# Mutating a nanobody against a Burkholderiales GAF domain-containing protein

Target, a GAF domain-containing protein from Burkholderiales: MNTQKLDQLRAILRESGIDEGLKFLNELTDHRYTAVYRLHDSVLKNLALYDKAGEVKPEYLAEVPLDVSFCQFVLRDGKFLTSDSARDERLDGHPYKGVMMAYHGVPVSDQRGQLVGTLCHFDLVERNLSDDNYQLLQQAGVVLRDFLATD

Starting nanobody, numbered sequentially along the chain: QVQLQESGGGLVMTGGSLRLSCAVSGRTSDIAILAWFRQAPGKEREFVSGMFWPVGKTYSADSVKDRFTISRDKTKNTVYLQMNSLKPEDTAVYYCAATPKMTPTLPLKPEDIAYWGQGTQVTVSS

Predicted structure:
């Protein structure tokens, strides 16, 4: 199942680029957003974002300070998965608990295996991610290393 | 670019109530946080109450959290500050304020703000 979807993703990335790849991943979920962020000097810069609603990307999604992002936990722990941040006790005291409601994120590495960013599904409302789709996201994070522009 | 226009200030007796309004226009989808600040004579601007714009979650300074409520009319781009049980120390110019950025530290500081309204005077008399 995921092997077929990964092969589809590789073909899309090769033929149509990262934006279409993120759309493919996003359409397998109910999450509004699927995005890739790269870490630069304690700021996460958006490399690509698919918005199911098709709106213009606001500044707060284009550059996110590491300290306010849930991506910080992905980079620290190798993943961060929350379907309802308002009820997630790991976020007690975090100023953005209950603001970014759903976040399912995995790391992205460069060709040398160095952690350089995150791939995530997220939403401003509660969303669940199945185990199969989490595994696909994780595997997609590995695939993406071959399609990210070097700086 | 975001434009903010406050209204609803005035003179009120101690224990009274006022409702401030802020009309929000321009590129409002870029707002991360909309907030009320106030400035008493001889003091720096201080955070009063704020709203995470995309989701509507609110937070207020400890000094006012039991008395002031920030809210939004979902059908208009208008934000309100309901001020109850007013005290003489609430006397200040009240500013509507907005930032397109999430900050790691709350409450917001004046330096975090990208857009300011012109302010509306609130005077609480004994």
């Amino acid at each position: 199942m995921n092997t077929q979807k990964l092969d589809q993703l590789r073909a899309i990335l090769r033929e149509s680029g990262i934006d279409e790849g993120l759309k493919f991943l996003n359409e397998l979920t109910d999450h509004r957003y699927t995005a890739v962020y790269r870490l630069h000097d304690s700021v996460l810069k958006n490399l690509a974002l698919y918005d199911k609603a098709g709106e213009v990307k606001p500044e707060y999604l284009a550059e996110v300070p590491l300290d306010v992002s849930f991506c910080q936990f992905v980079l620290r722990d190798g993943k961060f998965l929350t379907s309802d941040s308002a009820r997630d006790e790991r976020l007690d005291g975090h100023p953005y608990k209950g603001v970014m409601m759903a976040y399912h994120g995995v790391p992205v590495s460069d060709q040398r295996g160095q952690l350089v960013g995150t791939l995530c599904h997220f939403d401003l409302v509660e969303r669940n991610l199945s185990d199969d789709n989490y595994q696909l996201l994780q595997q997609a994070g590995v695939v993406l290393r071959d399609f990210l522009a070097t700086d | 670019q975001v434009q903010l226009q406050e209204s609803g200030g005035g003179l009120v007796m101690t224990g009274g109530s006022l409702r401030l309004s802020c009309a929000v226009s321009g590129r409002t989808s870029d707002i991360a946080i909309l907030a009320w600040f106030r400035q008493a004579p001889g003091k720096e601007r201080e955070f009063v109450s704020g709203m995470f714009w995309p989701v509507g979650k609110t937070y207020s300074a400890d000094s006012v959290k039991d008395r002031f409520t920030i809210s939004r009319d979902k059908t208009k781009n208008t934000v309100y500050l309901q001020m109850n049980s007013l005290k003489p120390e609430d006397t200040a110019v009240y500013y509507c304020a907005a930032t397109p950025k999430m900050t790691p530290t709350l409450p917001l500081k004046p330096e975090d703000i990208a857009y300011w309204g012109q302010g509306t005077q609130v005077t609480v008399s004994s």

Every structure and binding outcome here is computed rather than measured.

## Round 1: p.Ala32Pro + p.Lys57Arg + p.Leu106Phe

Q: The binder's Ala32 (CDR1) rests on target Tyr60, its Lys57 (CDR2) hydrogen-bonds to the target's Lys97 backbone, and its Leu106 (CDR3) meets target Pro95. Is this variant a downgrade from the starting design?

A: Yes, a large predicted downgrade. No reliable binding pose emerges. Proline may strain the loop, or the larger side chains may crowd their partners, but the effects cannot be separated.

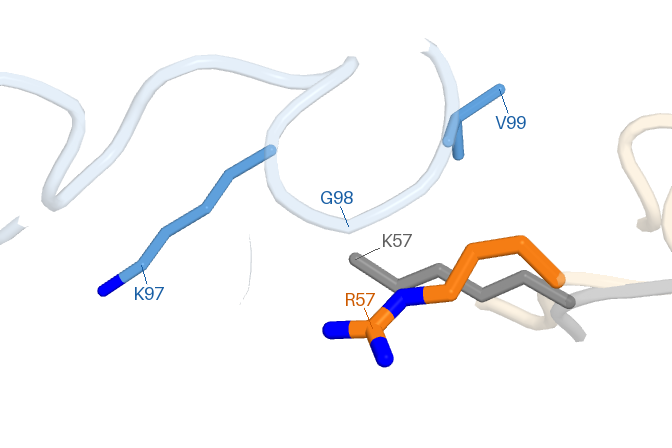
Close-up of p.Lys57Arg by target Lys97, Gly98 and Val99, with the old side chain gray, the new one orange and target residues blue. Throughout, dashed lines are the polar contacts of just the one model drawn; the description keeps to bonds found in a majority of the models.

## Round 2: p.Ile31Trp + p.Phe52Leu

Q: Binder Ile31 (CDR1) grazes target Tyr60, while Phe52 (CDR2) lies against target Tyr96 and Val99. Would these mutations strengthen the grip?

A: No, the predicted grip is much weaker. The complex becomes uncertain, and either the added bulk or the lost aromatic ring could be responsible.

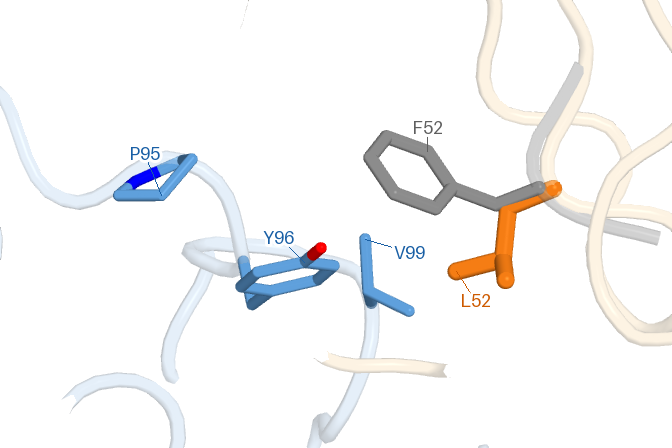
p.Phe52Leu overlaid on the earlier pose, with target Pro95, Tyr96 and Val99.

## Round 3: p.Phe52Leu

Q: Does replacing only binder Phe52, which contacts target Tyr96 and Val99, hurt or help?

A: It hurts predicted binding. No convincing pose forms. Leucine is also hydrophobic, so this patch probably favors phenylalanine's broad, flat shape.

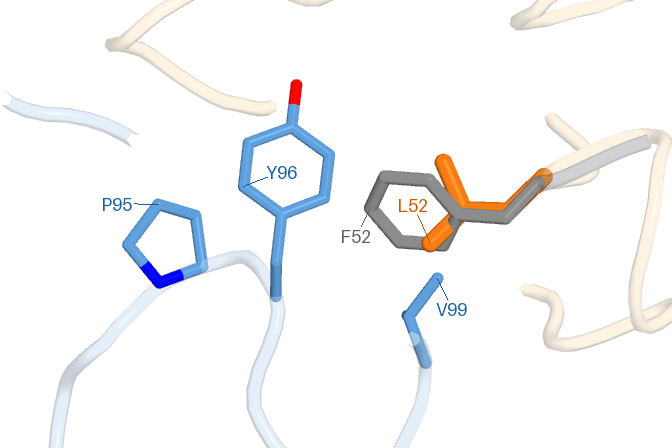
p.Phe52Leu beside target Pro95, Tyr96 and Val99.

## Round 4: p.Asp30Phe

Q: Binder Asp30 (CDR1) lightly brushes the target from Lys57 to Tyr60. Is phenylalanine here a gain or a loss?

A: Seemingly a large loss in predicted binding. The binder cannot be placed reliably. Such faint contacts do not explain this, though aspartate may help shape CDR1.

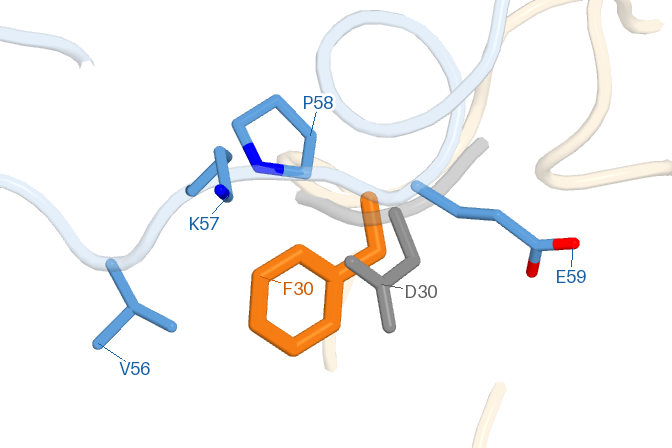
p.Asp30Phe near target Val56, Lys57, Pro58 and Glu59.

## Round 5: p.Thr103Ala

Q: Binder Thr103 (CDR3) hydrogen-bonds through its backbone to target Tyr96. Is the alanine variant worth synthesizing for tighter binding?

A: Yes, likely worth it: predicted binding improves, and it becomes the current lead. The backbone bond survives, while binder Pro104 eases away from target Val68. A smaller side chain may let CDR3 settle better, though these contacts alone do not explain the gain.

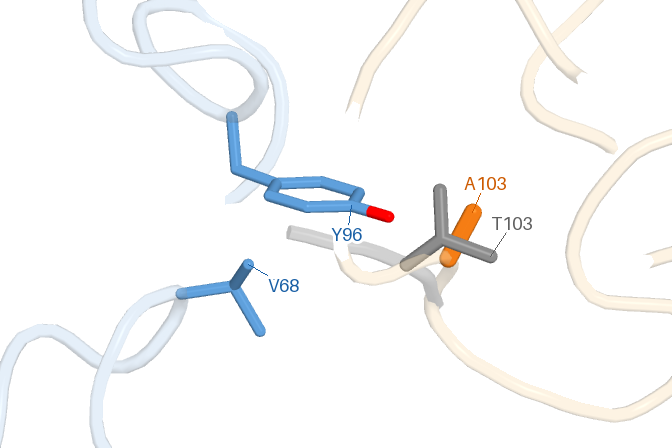
p.Thr103Ala with target Val68 and Tyr96.

## Round 6: p.Pro54Asn + p.Pro100Leu

Q: In the current lead, Pro54 (CDR2) leans on target Tyr60. Binder Pro100 (CDR3) touches target Glu59 and shares a backbone-to-backbone hydrogen bond with Tyr60. Is this variant an improvement?

A: No, a large predicted regression. There is no dependable pose. Leucine offers Glu59 no polar partner, but either mutation could be the cause.

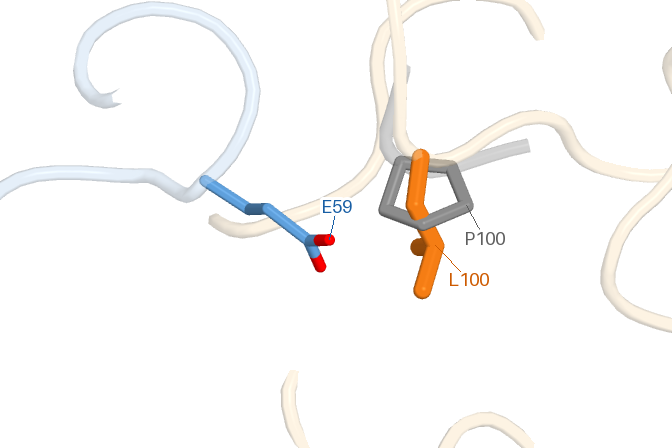
p.Pro100Leu next to target Glu59.

## Round 7: p.Asp30Pro + p.Pro54Val + p.Lys101Arg

Q: Binder Asp30 skims target Pro58 through Tyr60, Pro54 contacts Tyr60, and Lys101 (CDR3) forms a salt bridge with target Glu59. Should this variant count as a downgrade from the current lead?

A: Yes, a steep predicted downgrade. Its placement is unresolved. Arginine keeps the positive charge, but losing Asp30, already costly once, could be enough.

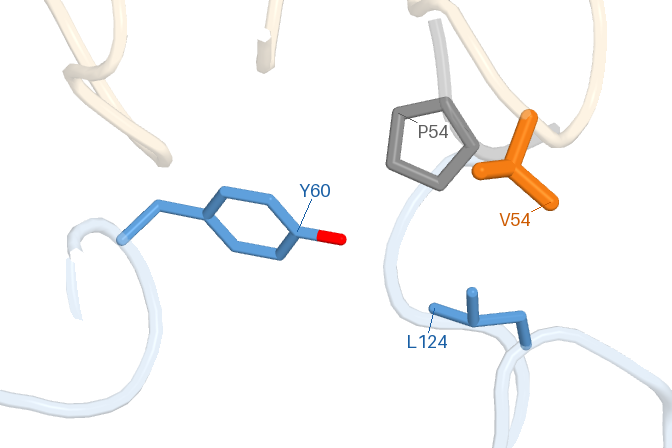
p.Pro54Val overlaid on the earlier pose, with target Tyr60 and Leu124.

## Round 8: p.Lys57Leu + p.Leu106Gly

Q: Binder Lys57 bonds to the target's Lys97 backbone, and Leu106 sits against target Pro95. Would these mutations tighten the hold?

A: No, the modelled hold weakens greatly. No credible complex appears. Leucine's side chain cannot hydrogen-bond and glycine has none to pack, so both losses may contribute.

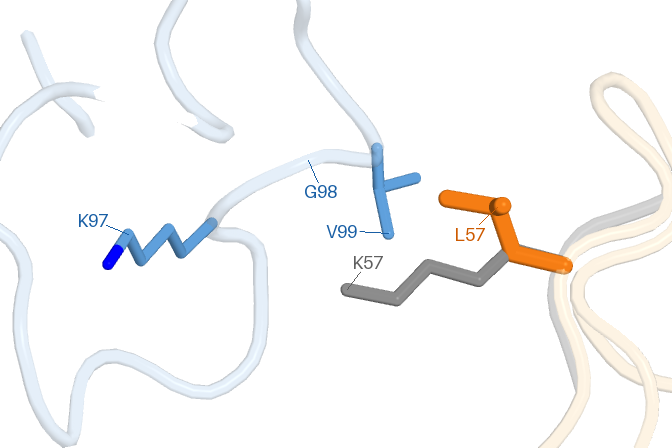
p.Lys57Leu overlaid on the earlier pose, with target Lys97, Gly98 and Val99.

## Round 9: p.Ile33Arg + p.Pro100Arg + p.Met102Leu

Q: Binder Ile33 (CDR1) just reaches target Tyr96, and Pro100 contacts target Glu59 and the Tyr60 backbone. Binder Met102 (CDR3) nestles among target Tyr60, Val64 and Tyr96. Do these mutations hurt or help?

A: They help predicted binding greatly, and all three enter the current lead. Arg33 hydrogen-bonds to Tyr96, Arg100 gains a salt bridge to Glu59 but loses the backbone bond, and Leu102 keeps methionine's partners. Added polar pairing around a preserved hydrophobic contact plausibly explains the gain, though no mutation can be credited alone.

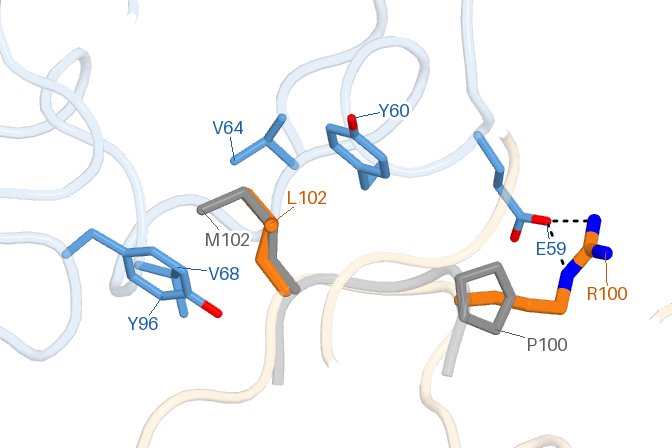
p.Pro100Arg + p.Met102Leu with target Glu59, Tyr60, Val64, Val68 and Tyr96.

## Round 10: p.Phe52Tyr

Q: Binder Phe52 still lies against target Tyr96 and Val99. Is adding a hydroxyl to its ring a gain or a loss?

A: Seemingly a heavy loss in predicted binding. The binder shifts, and Tyr52 keeps only Val99. Binder Arg33 and Lys57 lose their hydrogen bonds, and Asp30 approaches the like-charged target Glu59. Binder Pro54 trades target Tyr60 for Leu124, and Leu102 picks up Val99, without making up the loss. The site probably fits phenylalanine too closely to accept a hydroxyl.

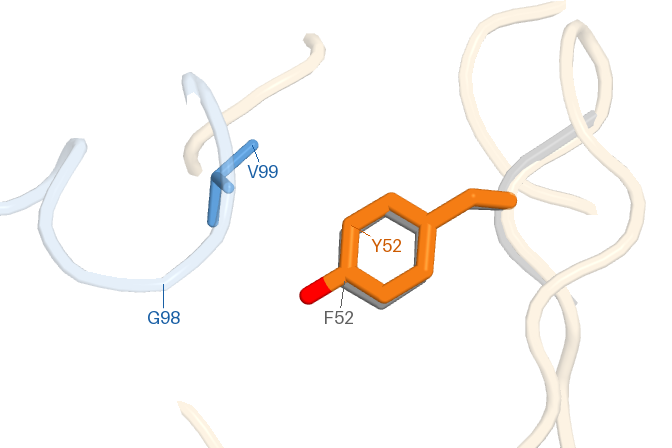
p.Phe52Tyr with target Gly98 and Val99, the old binder overlaid on the new pose.

## Round 11: p.Asp30Leu + p.Pro104Thr

Q: Binder Asp30 skims target Pro58 through Tyr60, and Pro104 (CDR3) only brushes target Val68 and Pro95. Is this variant worth making for tighter binding?

A: No, it is predicted to bind far worse. The pose is indeterminate. Both original residues may support loop shape more than direct contact.

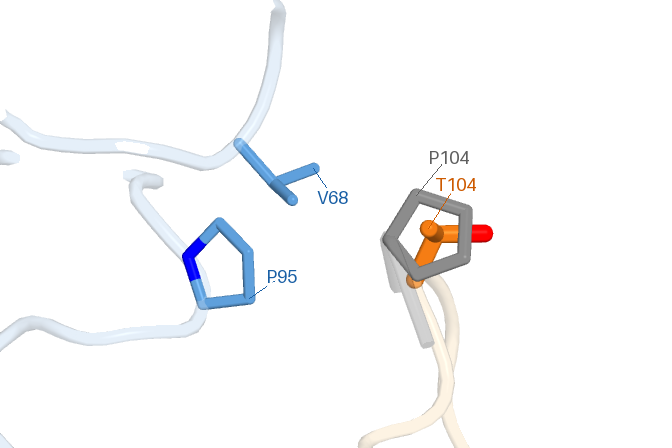
p.Pro104Thr near target Val68 and Pro95.

## Round 12: p.Phe52Leu + p.Lys57Glu + p.Leu102Val

Q: Binder Phe52 meets target Tyr96 and Val99, Lys57 bonds to the target's Lys97 backbone, and Leu102 contacts target Tyr60, Val64 and Tyr96. Does this variant improve binding?

A: No, it is a major predicted regression. No trustworthy pose remains. Leu52 was already unfavorable alone, glutamate cannot donate lysine's hydrogen bond, and valine may be too short.

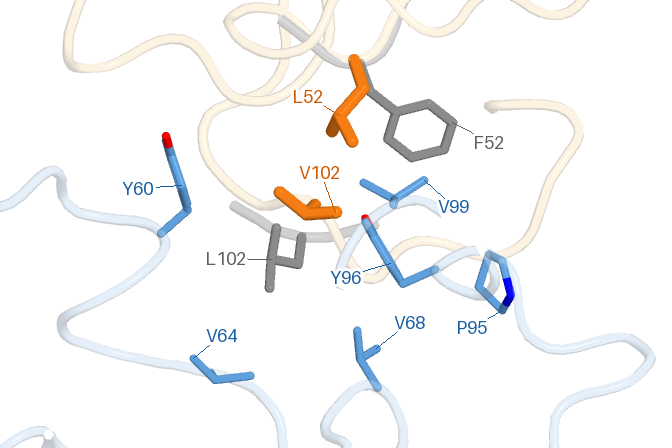
p.Phe52Leu + p.Leu102Val overlaid on the earlier pose, with target Tyr60, Val64, Val68, Pro95, Tyr96 and Val99.

## Round 13: p.Asp30Thr + p.Arg100Gln

Q: Binder Asp30 lightly touches target Pro58 through Tyr60, and Arg100 pairs with target Glu59. Is this variant a downgrade from the current lead?

A: Yes, a severe predicted downgrade. The docking is uncertain. Neutral glutamine cannot form the salt bridge, but every Asp30 replacement has also fared badly, so the cause is ambiguous.

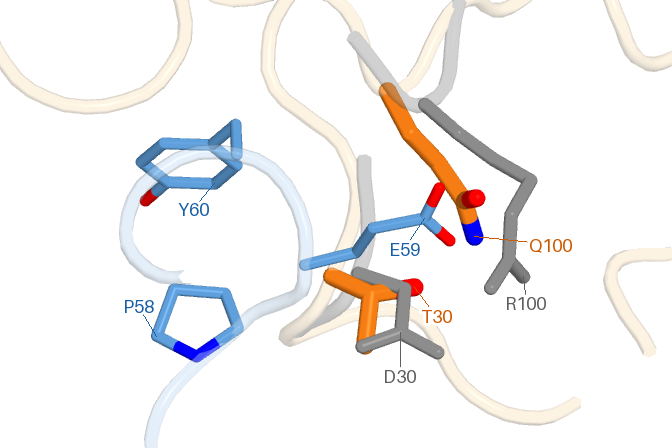
p.Asp30Thr + p.Arg100Gln overlaid on the earlier pose, with target Pro58, Glu59 and Tyr60.

## Round 14: p.Leu102Tyr

Q: Binder Leu102 sits among target Tyr60, Val64 and Tyr96. Would tyrosine strengthen the grip?

A: No, the predicted grip weakens sharply. The variant finds no secure pose. This pocket accepts methionine and leucine, so a rigid ring with a polar tip is probably too large or poorly matched.

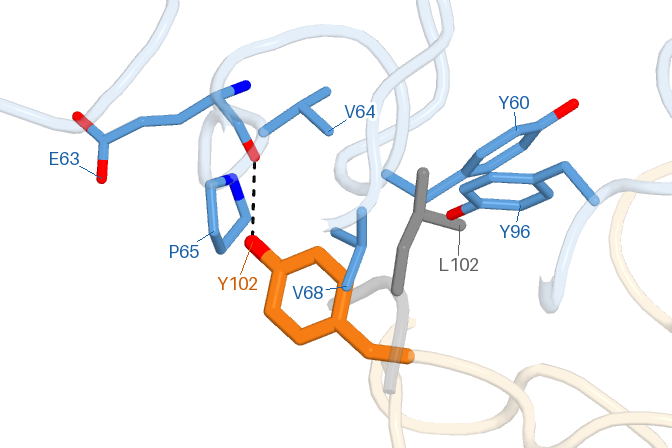
p.Leu102Tyr amid target Tyr60, Glu63, Val64, Pro65, Val68 and Tyr96.

## Round 15: p.Ala32Met + p.Pro54Lys

Q: Binder Ala32 and Pro54 both rest on target Tyr60. Does replacing them hurt or help?

A: It helps predicted binding, and both mutations join the current lead. Met32 keeps the Tyr60 contact, Lys54 lies against target Leu124 instead, and binder Val55 gains target Val99. The longer side chains may cover more hydrophobic surface, though their individual contributions are unknown.

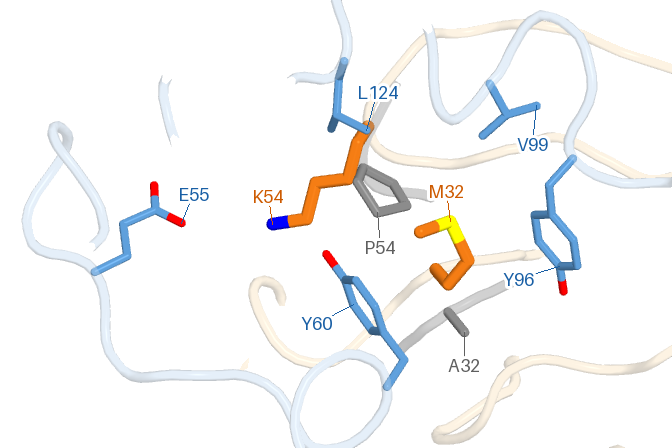
p.Ala32Met + p.Pro54Lys with target Glu55, Tyr60, Tyr96, Val99 and Leu124.

## The final design

The best design carries p.Ala32Met + p.Ile33Arg + p.Pro54Lys + p.Pro100Arg + p.Met102Leu + p.Thr103Ala. It has a confidently modelled interface and is predicted to bind far better than the start.

Final sequence: QVQLQESGGGLVMTGGSLRLSCAVSGRTSDIMRLAWFRQAPGKEREFVSGMFWKVGKTYSADSVKDRFTISRDKTKNTVYLQMNSLKPEDTAVYYCAATRKLAPTLPLKPEDIAYWGQGTQVTVSS

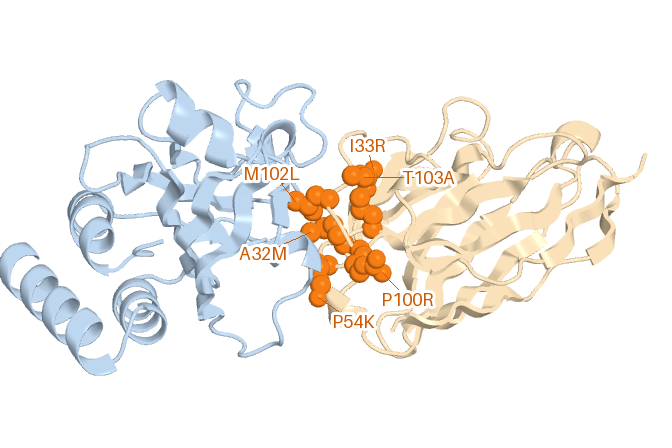
The final complex, with the target pale blue, the binder pale orange and side chains that differ from the start as orange spheres.

## What this target wants from a binder

The predictions favor close hydrophobic packing around target Tyr60 and Tyr96. Binder position 102 suits a medium aliphatic side chain, with leucine also reaching target Val64 and Val68. Position 52 suits phenylalanine, spanning Tyr96 and Val99. Binder Met32 covers Tyr60 and Arg33 now packs against Tyr96. Further out, binder Lys54 and Val55 meet target Leu124, and Leu106 meets target Pro95.

They also favor positive charge facing target Glu59, supplied by binder Arg100 and Lys101, with Arg100 restoring the backbone bond to Tyr60. Binder Lys57 donates a hydrogen bond to the target's Lys97 backbone, and a small residue at 103 keeps its backbone bond to Tyr96.

The predictions argue against leucine or tyrosine at binder position 52, tyrosine at 102, and replacing Asp30 despite its faint contacts. Changing binder Lys57 or Leu106 also looks risky, although those mutations appear only in combinations.